Side-chain changes in a nanobody modelled against a DUF402 protein

The target was a DUF402 domain-containing protein from Coprobacillaceae.

Target sequence: MYDFRFDTKLMQSFVGLQITSYKCTDTITEMVDIQIGDNVYCLINEYEELDYFLLENENTVYRISDSYRNGPDNTQITVNVNQIISKVILLNEHIVLEKNDRISYDVWDTKAIIFSLNDYELCFIKEDCWFSEKIEILKGKDLLNHIFDEQGILDDFIDMKDGMAELNNEIVVFI

Starting nanobody, numbered sequentially and not by an antibody scheme: DVQLVESGGGLVQPGGSLRLSCAASESKLMLRTLAWYRQGPGEQRELVAVINSKGRTYYADSVKGRFTISRDNAKNMVYLLMSNLRPEDTAVYYCNRISKRPWGQGTQVTVSS

Here is the predicted structure of the unmutated complex.
């Protein structure tokens, strides 16, 4: 079992800090740099090859790091926010695939992070399930209800003769 | 509004080939992971092939080695080249963003003698 969920101590530390700005190329982007408090955090959704039996190992892992993962990207724009984080919400996913009576995939990851701000929520979410190297940026209210879609994901699991797929969501709130 | 429109279906003999087309109404759709699905008579819809914005692909086991998904970002097009077609490939084929609804009208493929 792999566990790529965002660090809970880090998430708790964001509450009460200001998001000053973030940098992206578009609302669908490969990378986001977010200035939170005195630090810059990089959100990236990148291809990762996992060591599993009977491997269909095409997984993207959503990561957050205070270490810069650069290439310069001259097409990035800066979006100013200048608001205090009142709440952080993680949407985590656990996907288990079985094939030929063996687990072929067993991964926990973070699908989305939502920052509650004064006037709106700001969400950074994997563009799709585990196959995209993109992040989508959403602004609005009540975003958790709009991004939560179990049925579409379950319908898309690979046809696995004699196989099984399970998906479980976990919502974690930091106030 | 944003649309993905399928075309290129038809009647073909077993062993034949056919290329399906999917036209995106906006270039921003080409930033998405796009997929072909199919639904045969009396069957549930199934995922056939996937292509992400960087050109990585995935295929259902039933079509591996026979079908090829591709994209042309300059033309806002996604294609499904189907080769060595079998009667069990008979279905309505749909193009959409992966895991998204609703699906469009689709394009009928019939593989028959």

All structures and outcomes described here came from computation, so they are predictions that no measurement has verified.

The first trial, I51P/I98L, was a large predicted loss against the starting design. In the binder, I51 of CDR2 had made no steady contact, and I98 of CDR3 had only grazed target D128 and D156. The variant could not be placed on the target with confidence. Proline may have distorted the start of CDR2, but the two mutations could not be judged separately.

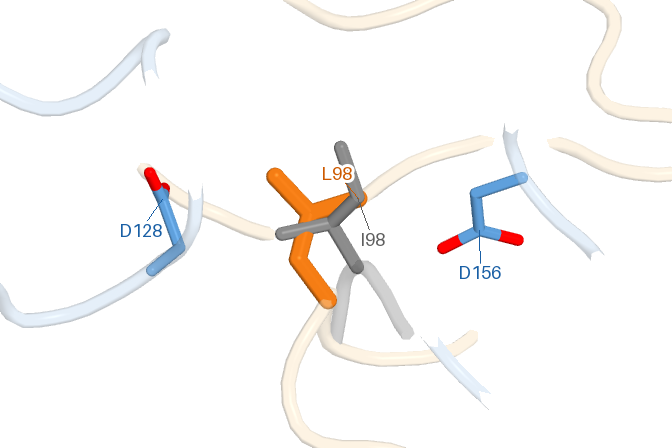
I98L, overlaid on the earlier pose near target D128 and D156, with the old side chain gray, the new one orange and target residues blue. These views use one predicted model apiece and draw its polar contacts as dashes; the text goes by what most predictions agree on, which may be fewer bonds.

N52L/R101K was predicted to be very harmful. N52 in CDR2 had packed against target F131 and hydrogen-bonded to its backbone, while R101 in CDR3 had formed a salt bridge with target D155. No reliable pose emerged. Lysine keeps the positive charge, whereas leucine cannot make a side-chain hydrogen bond, so position 52 was the likelier cause.

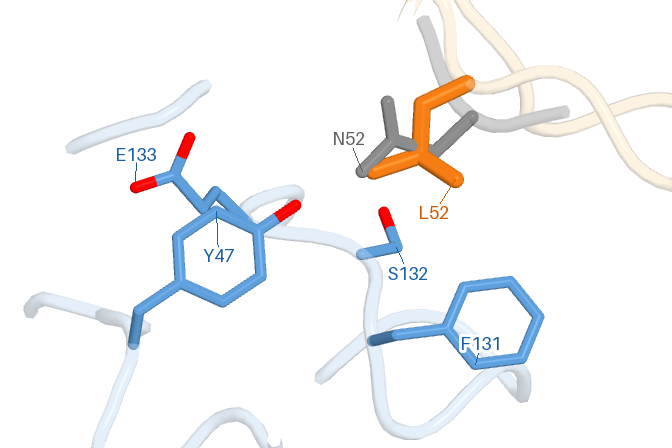
N52L beside target Y47, F131, S132 and E133.

L31V, in CDR1, was predicted to be harmless. The smaller valine rested against target I28 as leucine had. Binder T33 gained a backbone hydrogen bond to target D128, and binder K28 lost its salt bridge with target D26. With no net benefit, the starting design remained the incumbent, the best design so far.

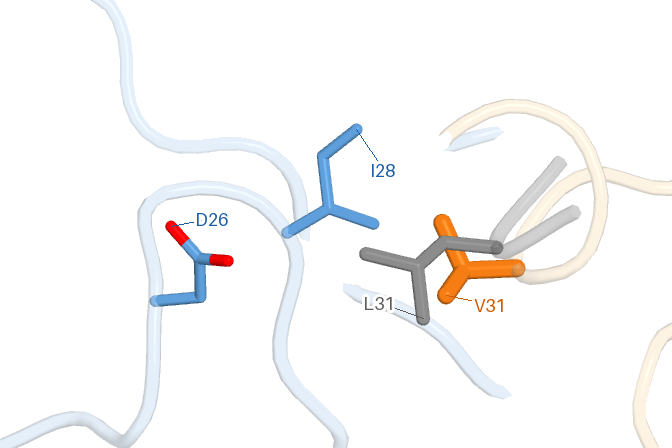
L31V with target D26 and I28.

The next trial, N52S/S53I/T57A in CDR2, brought a large predicted loss and left the binding mode uncertain. S53 and T57 had only brushed target K134 and F131, respectively, so N52 had the most to give up. Serine may be too short to reproduce its bond to the target F131 backbone, although the accompanying mutations could also have been responsible.

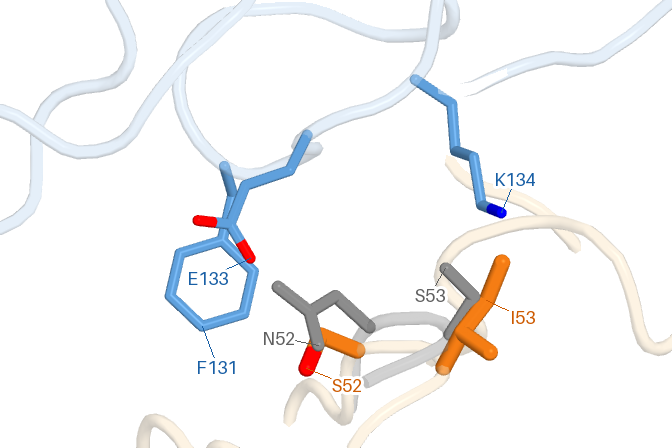
S53I and N52S, overlaid on the earlier pose near target F131, E133 and K134.

R32V/R97Y was also predicted to be very harmful. R32 in CDR1 had lain against target I28 and formed salt bridges with target E127 and E136, and R97 in CDR3 had been at the fringe of the same glutamates. The model found no convincing pose. Removing both positive charges from this acidic patch, with only a short nonpolar valine at position 32, plausibly left it without a partner.

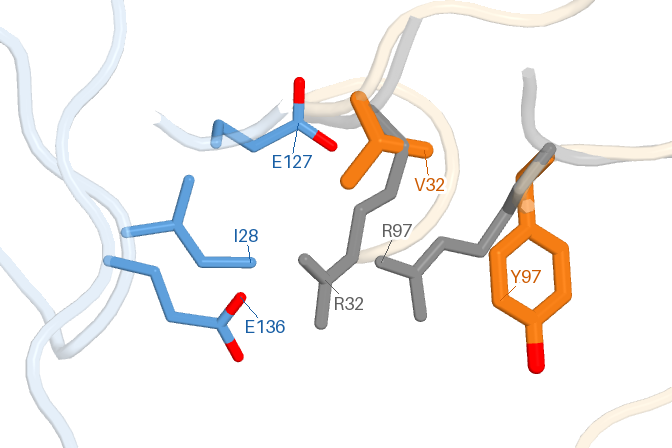
R32V and R97Y, overlaid on the earlier pose near target I28, E127 and E136.

Y58R, in CDR2, gave a predicted gain. Tyrosine had packed against target F131. Arginine kept that contact and extended to target I158, while binder I98 settled against target D156. Arginine's long chain can lie along hydrophobic groups, and its charge may have suited the generally acidic surface. This variant became the incumbent.

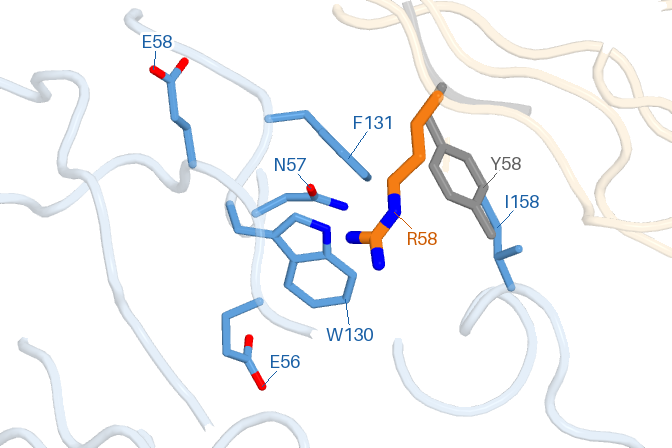
Y58R among target E56, N57, E58, W130, F131 and I158.

R32Y/T33S/K54R produced a large predicted gain. At position 32, tyrosine kept the packing against target I28 and E127 and replaced arginine's salt bridges with a hydrogen bond to target E136. Next to it in CDR1, T33 had made only glancing contacts in the incumbent, whereas S33 hydrogen-bonded to target E127 through both backbone and side chain and packed against target C129. In CDR2, R54 retained lysine's salt bridges with target E30 and E133. Binder I98 and S99 also gained packing against target C129 and D128, respectively. The pattern suggested a closer fit to the target's 127–129 loop, though no single mutation could be credited. All three were carried forward.

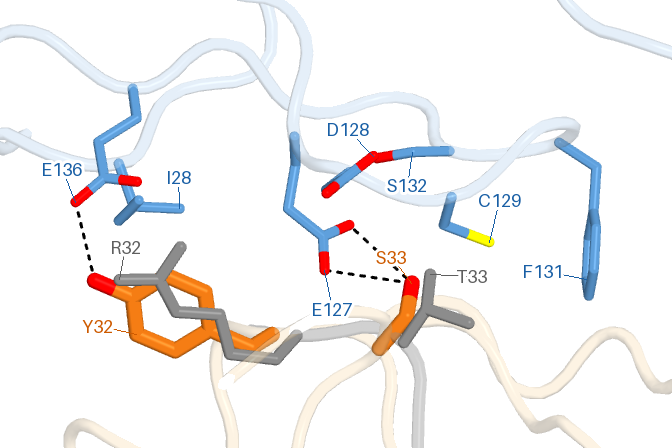
R32Y and T33S with target I28, E127, D128, C129, F131, S132 and E136.

A large predicted loss followed with L31P/Y32D/R56Y, for which no dependable pose was obtained. L31 and Y32 had both covered target I28, and R56 in CDR2 had packed against target Y47 and F131 while pairing with target E58. Any of the mutations could have done damage: proline restricts the backbone, aspartate would put negative charge beside target E127 and E136, and tyrosine cannot form the salt bridge of R56.

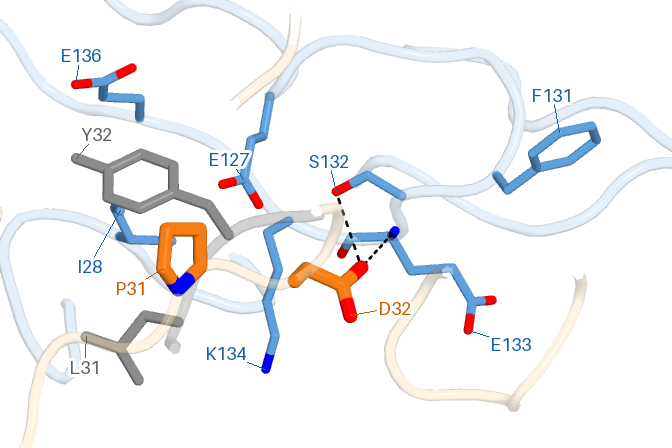
Y32D and L31P with target I28, E127, F131, S132, E133, K134 and E136.

I98L, now tried alone, was predicted to be very harmful. Isoleucine had packed against target D128, C129 and D156. Leucine kept the aspartates but exchanged C129 for W130. Binder S33 also lost touch with C129, binder S53 with target K134, and binder D61 lost its backbone hydrogen bond to target D159. The two side chains are isomers, so the difference presumably lay in shape, with the shifted branch disturbing the fit well beyond CDR3.

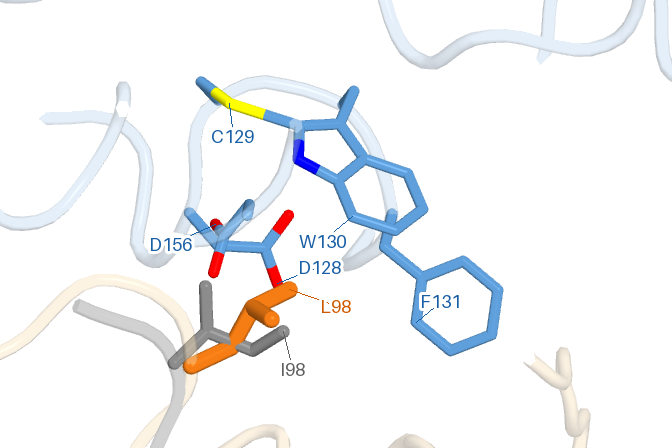
I98L with target D128, C129, W130, F131 and D156.

Y32H was a predicted loss. Histidine still touched target I28, but it gave up tyrosine's packing against target E127 and the hydrogen bond to target E136. Binder D61 also came away from target D159. The shorter side chain apparently could not span the distance from the hydrophobic contact to the glutamates.

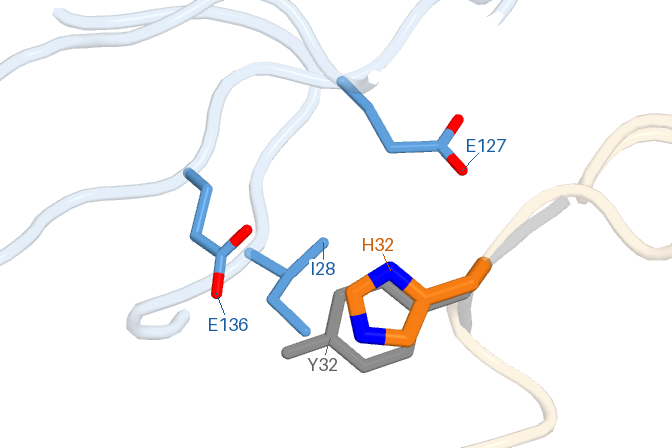
Y32H with target I28, E127 and E136.

The trial of Y32L/V50L likewise ended in a predicted loss. L32 preserved the packing against target I28 and E127 but had no hydroxyl for target E136. In CDR2, L50 met target W130 and F131 as valine had, yet binder L47 and R58 lost contact with W130. Binder S53 left target K134, while binder K28 gained target I28. Either the missing hydrogen bond or crowding by the larger residue at position 50 could have accounted for the result.

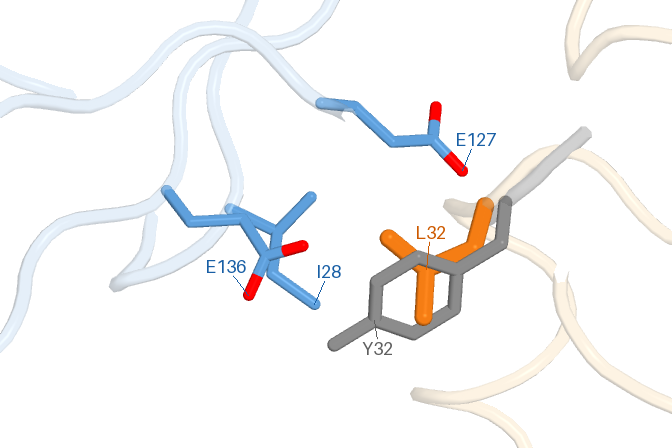
Y32L with target I28, E127 and E136.

L31S/R54K/R58Y was predicted to be harmless but no improvement, and the incumbent stayed. S31 still touched target I28, and K54 kept the salt bridges with target E30 and E133. Y58 packed against target W130 and F131, but lacked arginine's contact with target N57 and its hydrogen bond to the backbone of target E58. Binder I98 gained W130 as binder V50 lost it. Arginine's earlier advantage at position 58 may have depended on context or been offset here.

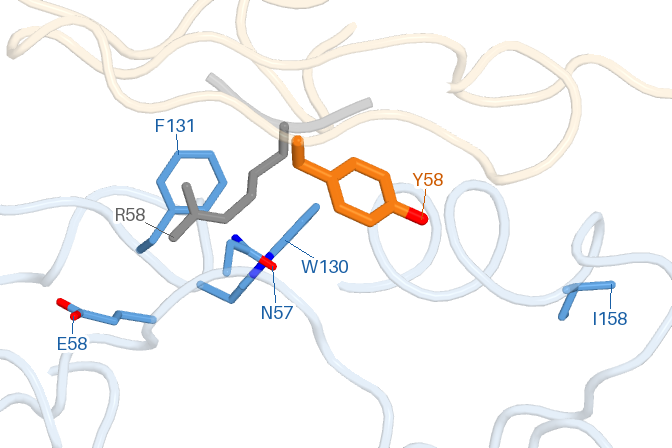
R58Y with target N57, E58, W130, F131 and I158.

Y32F/R58I/Y59F resulted in a large predicted loss. F32 packed against target I28, E127 and E136 but could not donate a hydrogen bond. I58 retained only target F131, giving up W130, N57 and the E58 backbone. Position 59 in CDR2 lost its faint contact with target I158 and D159, and binder L47, V50 and D61 each lost contacts as well. All three mutations removed polar groups, which probably mattered in combination on so acidic a surface.

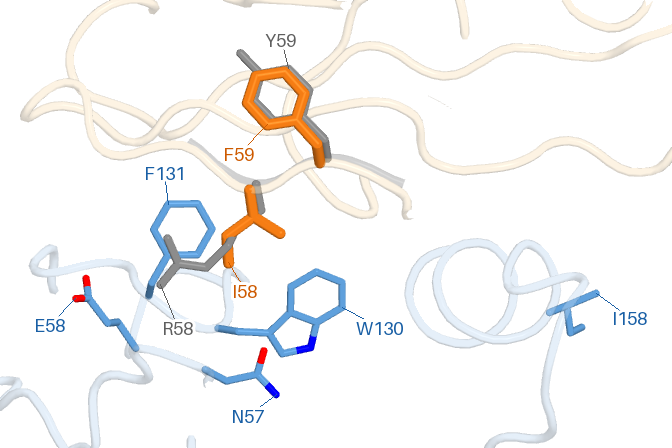
R58I and Y59F with target N57, E58, W130, F131 and I158.

For R54K/R58Y/I98F, the prediction was essentially no change, so it was not carried forward. K54 reproduced arginine's contacts, and Y58 again lay against target W130 and F131 without the backbone hydrogen bond. F98 added target W130 while, unlike leucine, keeping target C129 along with D128 and D156. That extra packing may have balanced contacts lost at binder positions 50, 53, 58 and 61.

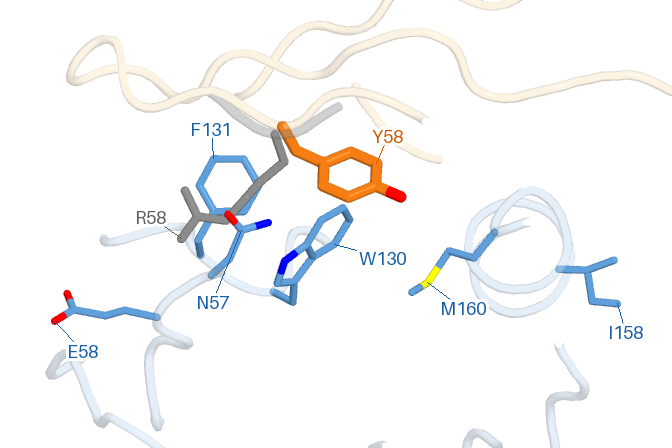
R58Y with target N57, E58, W130, F131, I158 and M160.

L31N/I98F was predicted to be helpful. N31 touched target I28 just as leucine had, and F98 again spread across target D128, C129, W130 and D156. Binder R54 and R101 gained packing against target E30 and I153, respectively, although binder S99 lost its hydrogen bonds to target D156 and binder L47 lost contact with it. The broader aromatic surface was a plausible source of the gain, but phenylalanine was never tested alone. Both mutations entered the incumbent.

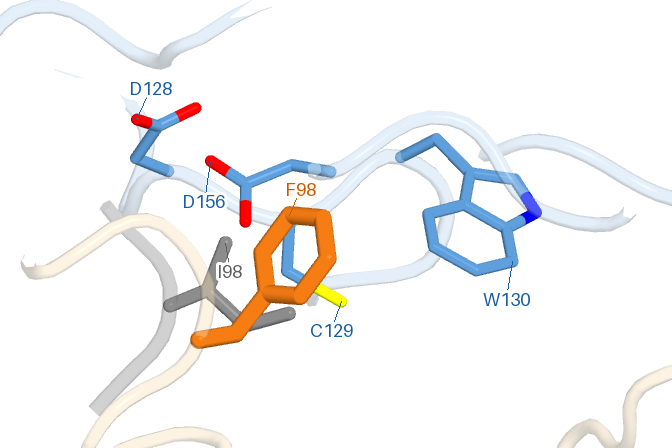
I98F with target D128, C129, W130 and D156.

S33T/R58Q was a predicted loss. T33 made the same contacts as serine with target E127 and C129. Q58 kept the packing against target W130 and F131 and the bond to the target E58 backbone, and even added a hydrogen bond to W130. The local contacts therefore did not explain the outcome. Farther away, binder E43 and R45 lost their salt bridges with target K161 and D155, and binder V50 left W130, perhaps reflecting a shift of the whole nanobody.

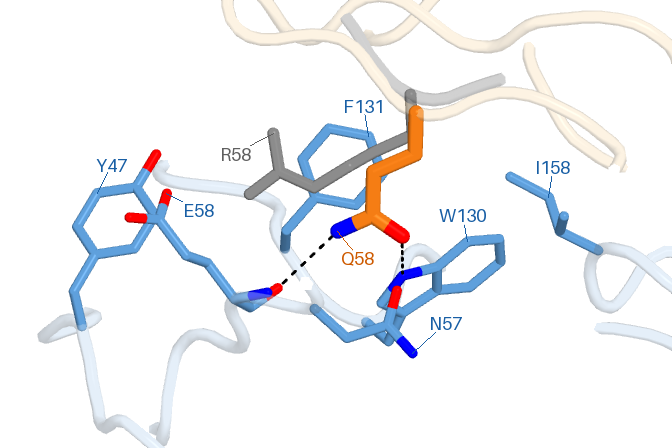
R58Q with target Y47, N57, E58, W130, F131 and I158.

F98R was predicted to be harmful. Arginine kept the packing against target C129, W130 and D156, formed salt bridges with target D128 and D156, and hydrogen-bonded to the D128 backbone. Binder S99 gained a bond to the backbone of target G152, but binder E43 and E46 lost contacts with target K161, and binder R54 lost its packing against target E30. The new ion pairs may not have repaid the cost of stripping water from the charges and giving up the phenyl ring.

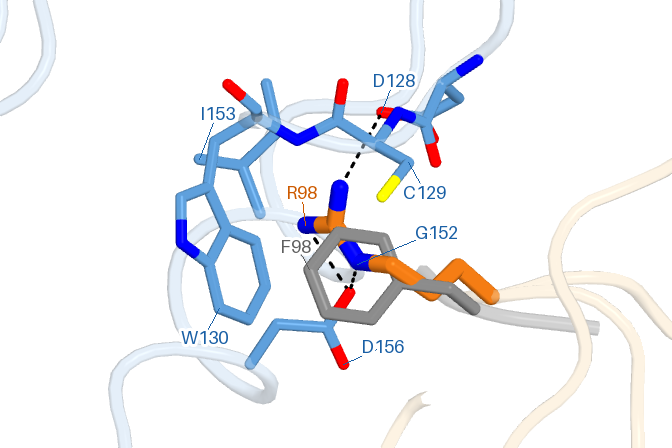
F98R with target D128, C129, W130, G152, I153 and D156.

The best design overall thus carried L31N/R32Y/T33S/K54R/Y58R/I98F. It was a large predicted gain over the start, and its interface was modelled with confidence.

Final sequence: DVQLVESGGGLVQPGGSLRLSCAASESKLMNYSLAWYRQGPGEQRELVAVINSRGRTRYADSVKGRFTISRDNAKNMVYLLMSNLRPEDTAVYYCNRFSKRPWGQGTQVTVSS

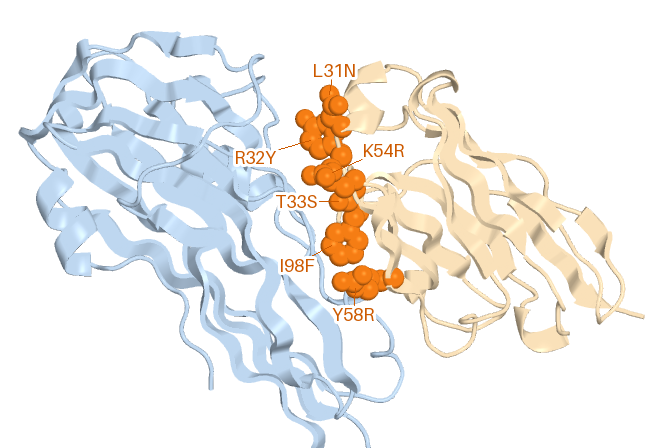
The final complex, with the target pale blue, the binder pale orange and side chains that differ from the start as orange spheres.

The predictions favor a binder that fits closely around the target's 127–133 loop and meets the surrounding acidic residues with hydrogen-bond donors and positive charges. In CDR1, they favor tyrosine at position 32, long enough to cover target I28 and bond to E136, and a small hydroxyl residue at 33 for target E127, with serine in the best design. Position 31 tolerated several small or medium side chains. In CDR3, position 98 was best served by phenylalanine or isoleucine packed against target C129.

In CDR2, the predictions favor keeping V50 against target W130 and F131, N52 at the F131 backbone, either basic residue at 54 for target E30 and E133, and R56 near target Y47 and E58. Position 58 suited a large side chain with a polar end, preferably arginine, although tyrosine was tolerated in some combinations. The binder's framework completed the modelled interface, with Y37 and R45 meeting target D156 and D155, L47 against target W130 and I158, and E43 and E46 paired with target K161.

The clearest things to avoid are leucine or arginine at binder position 98 and histidine at 32, each predicted to be harmful alone. Prolines at 31 or 51, replacements of N52, an acidic or purely nonpolar residue at 32, and isoleucine or glutamine at 58 were disfavored as parts of combinations. Even on this acidic target, extra salt bridges did not guarantee a predicted gain.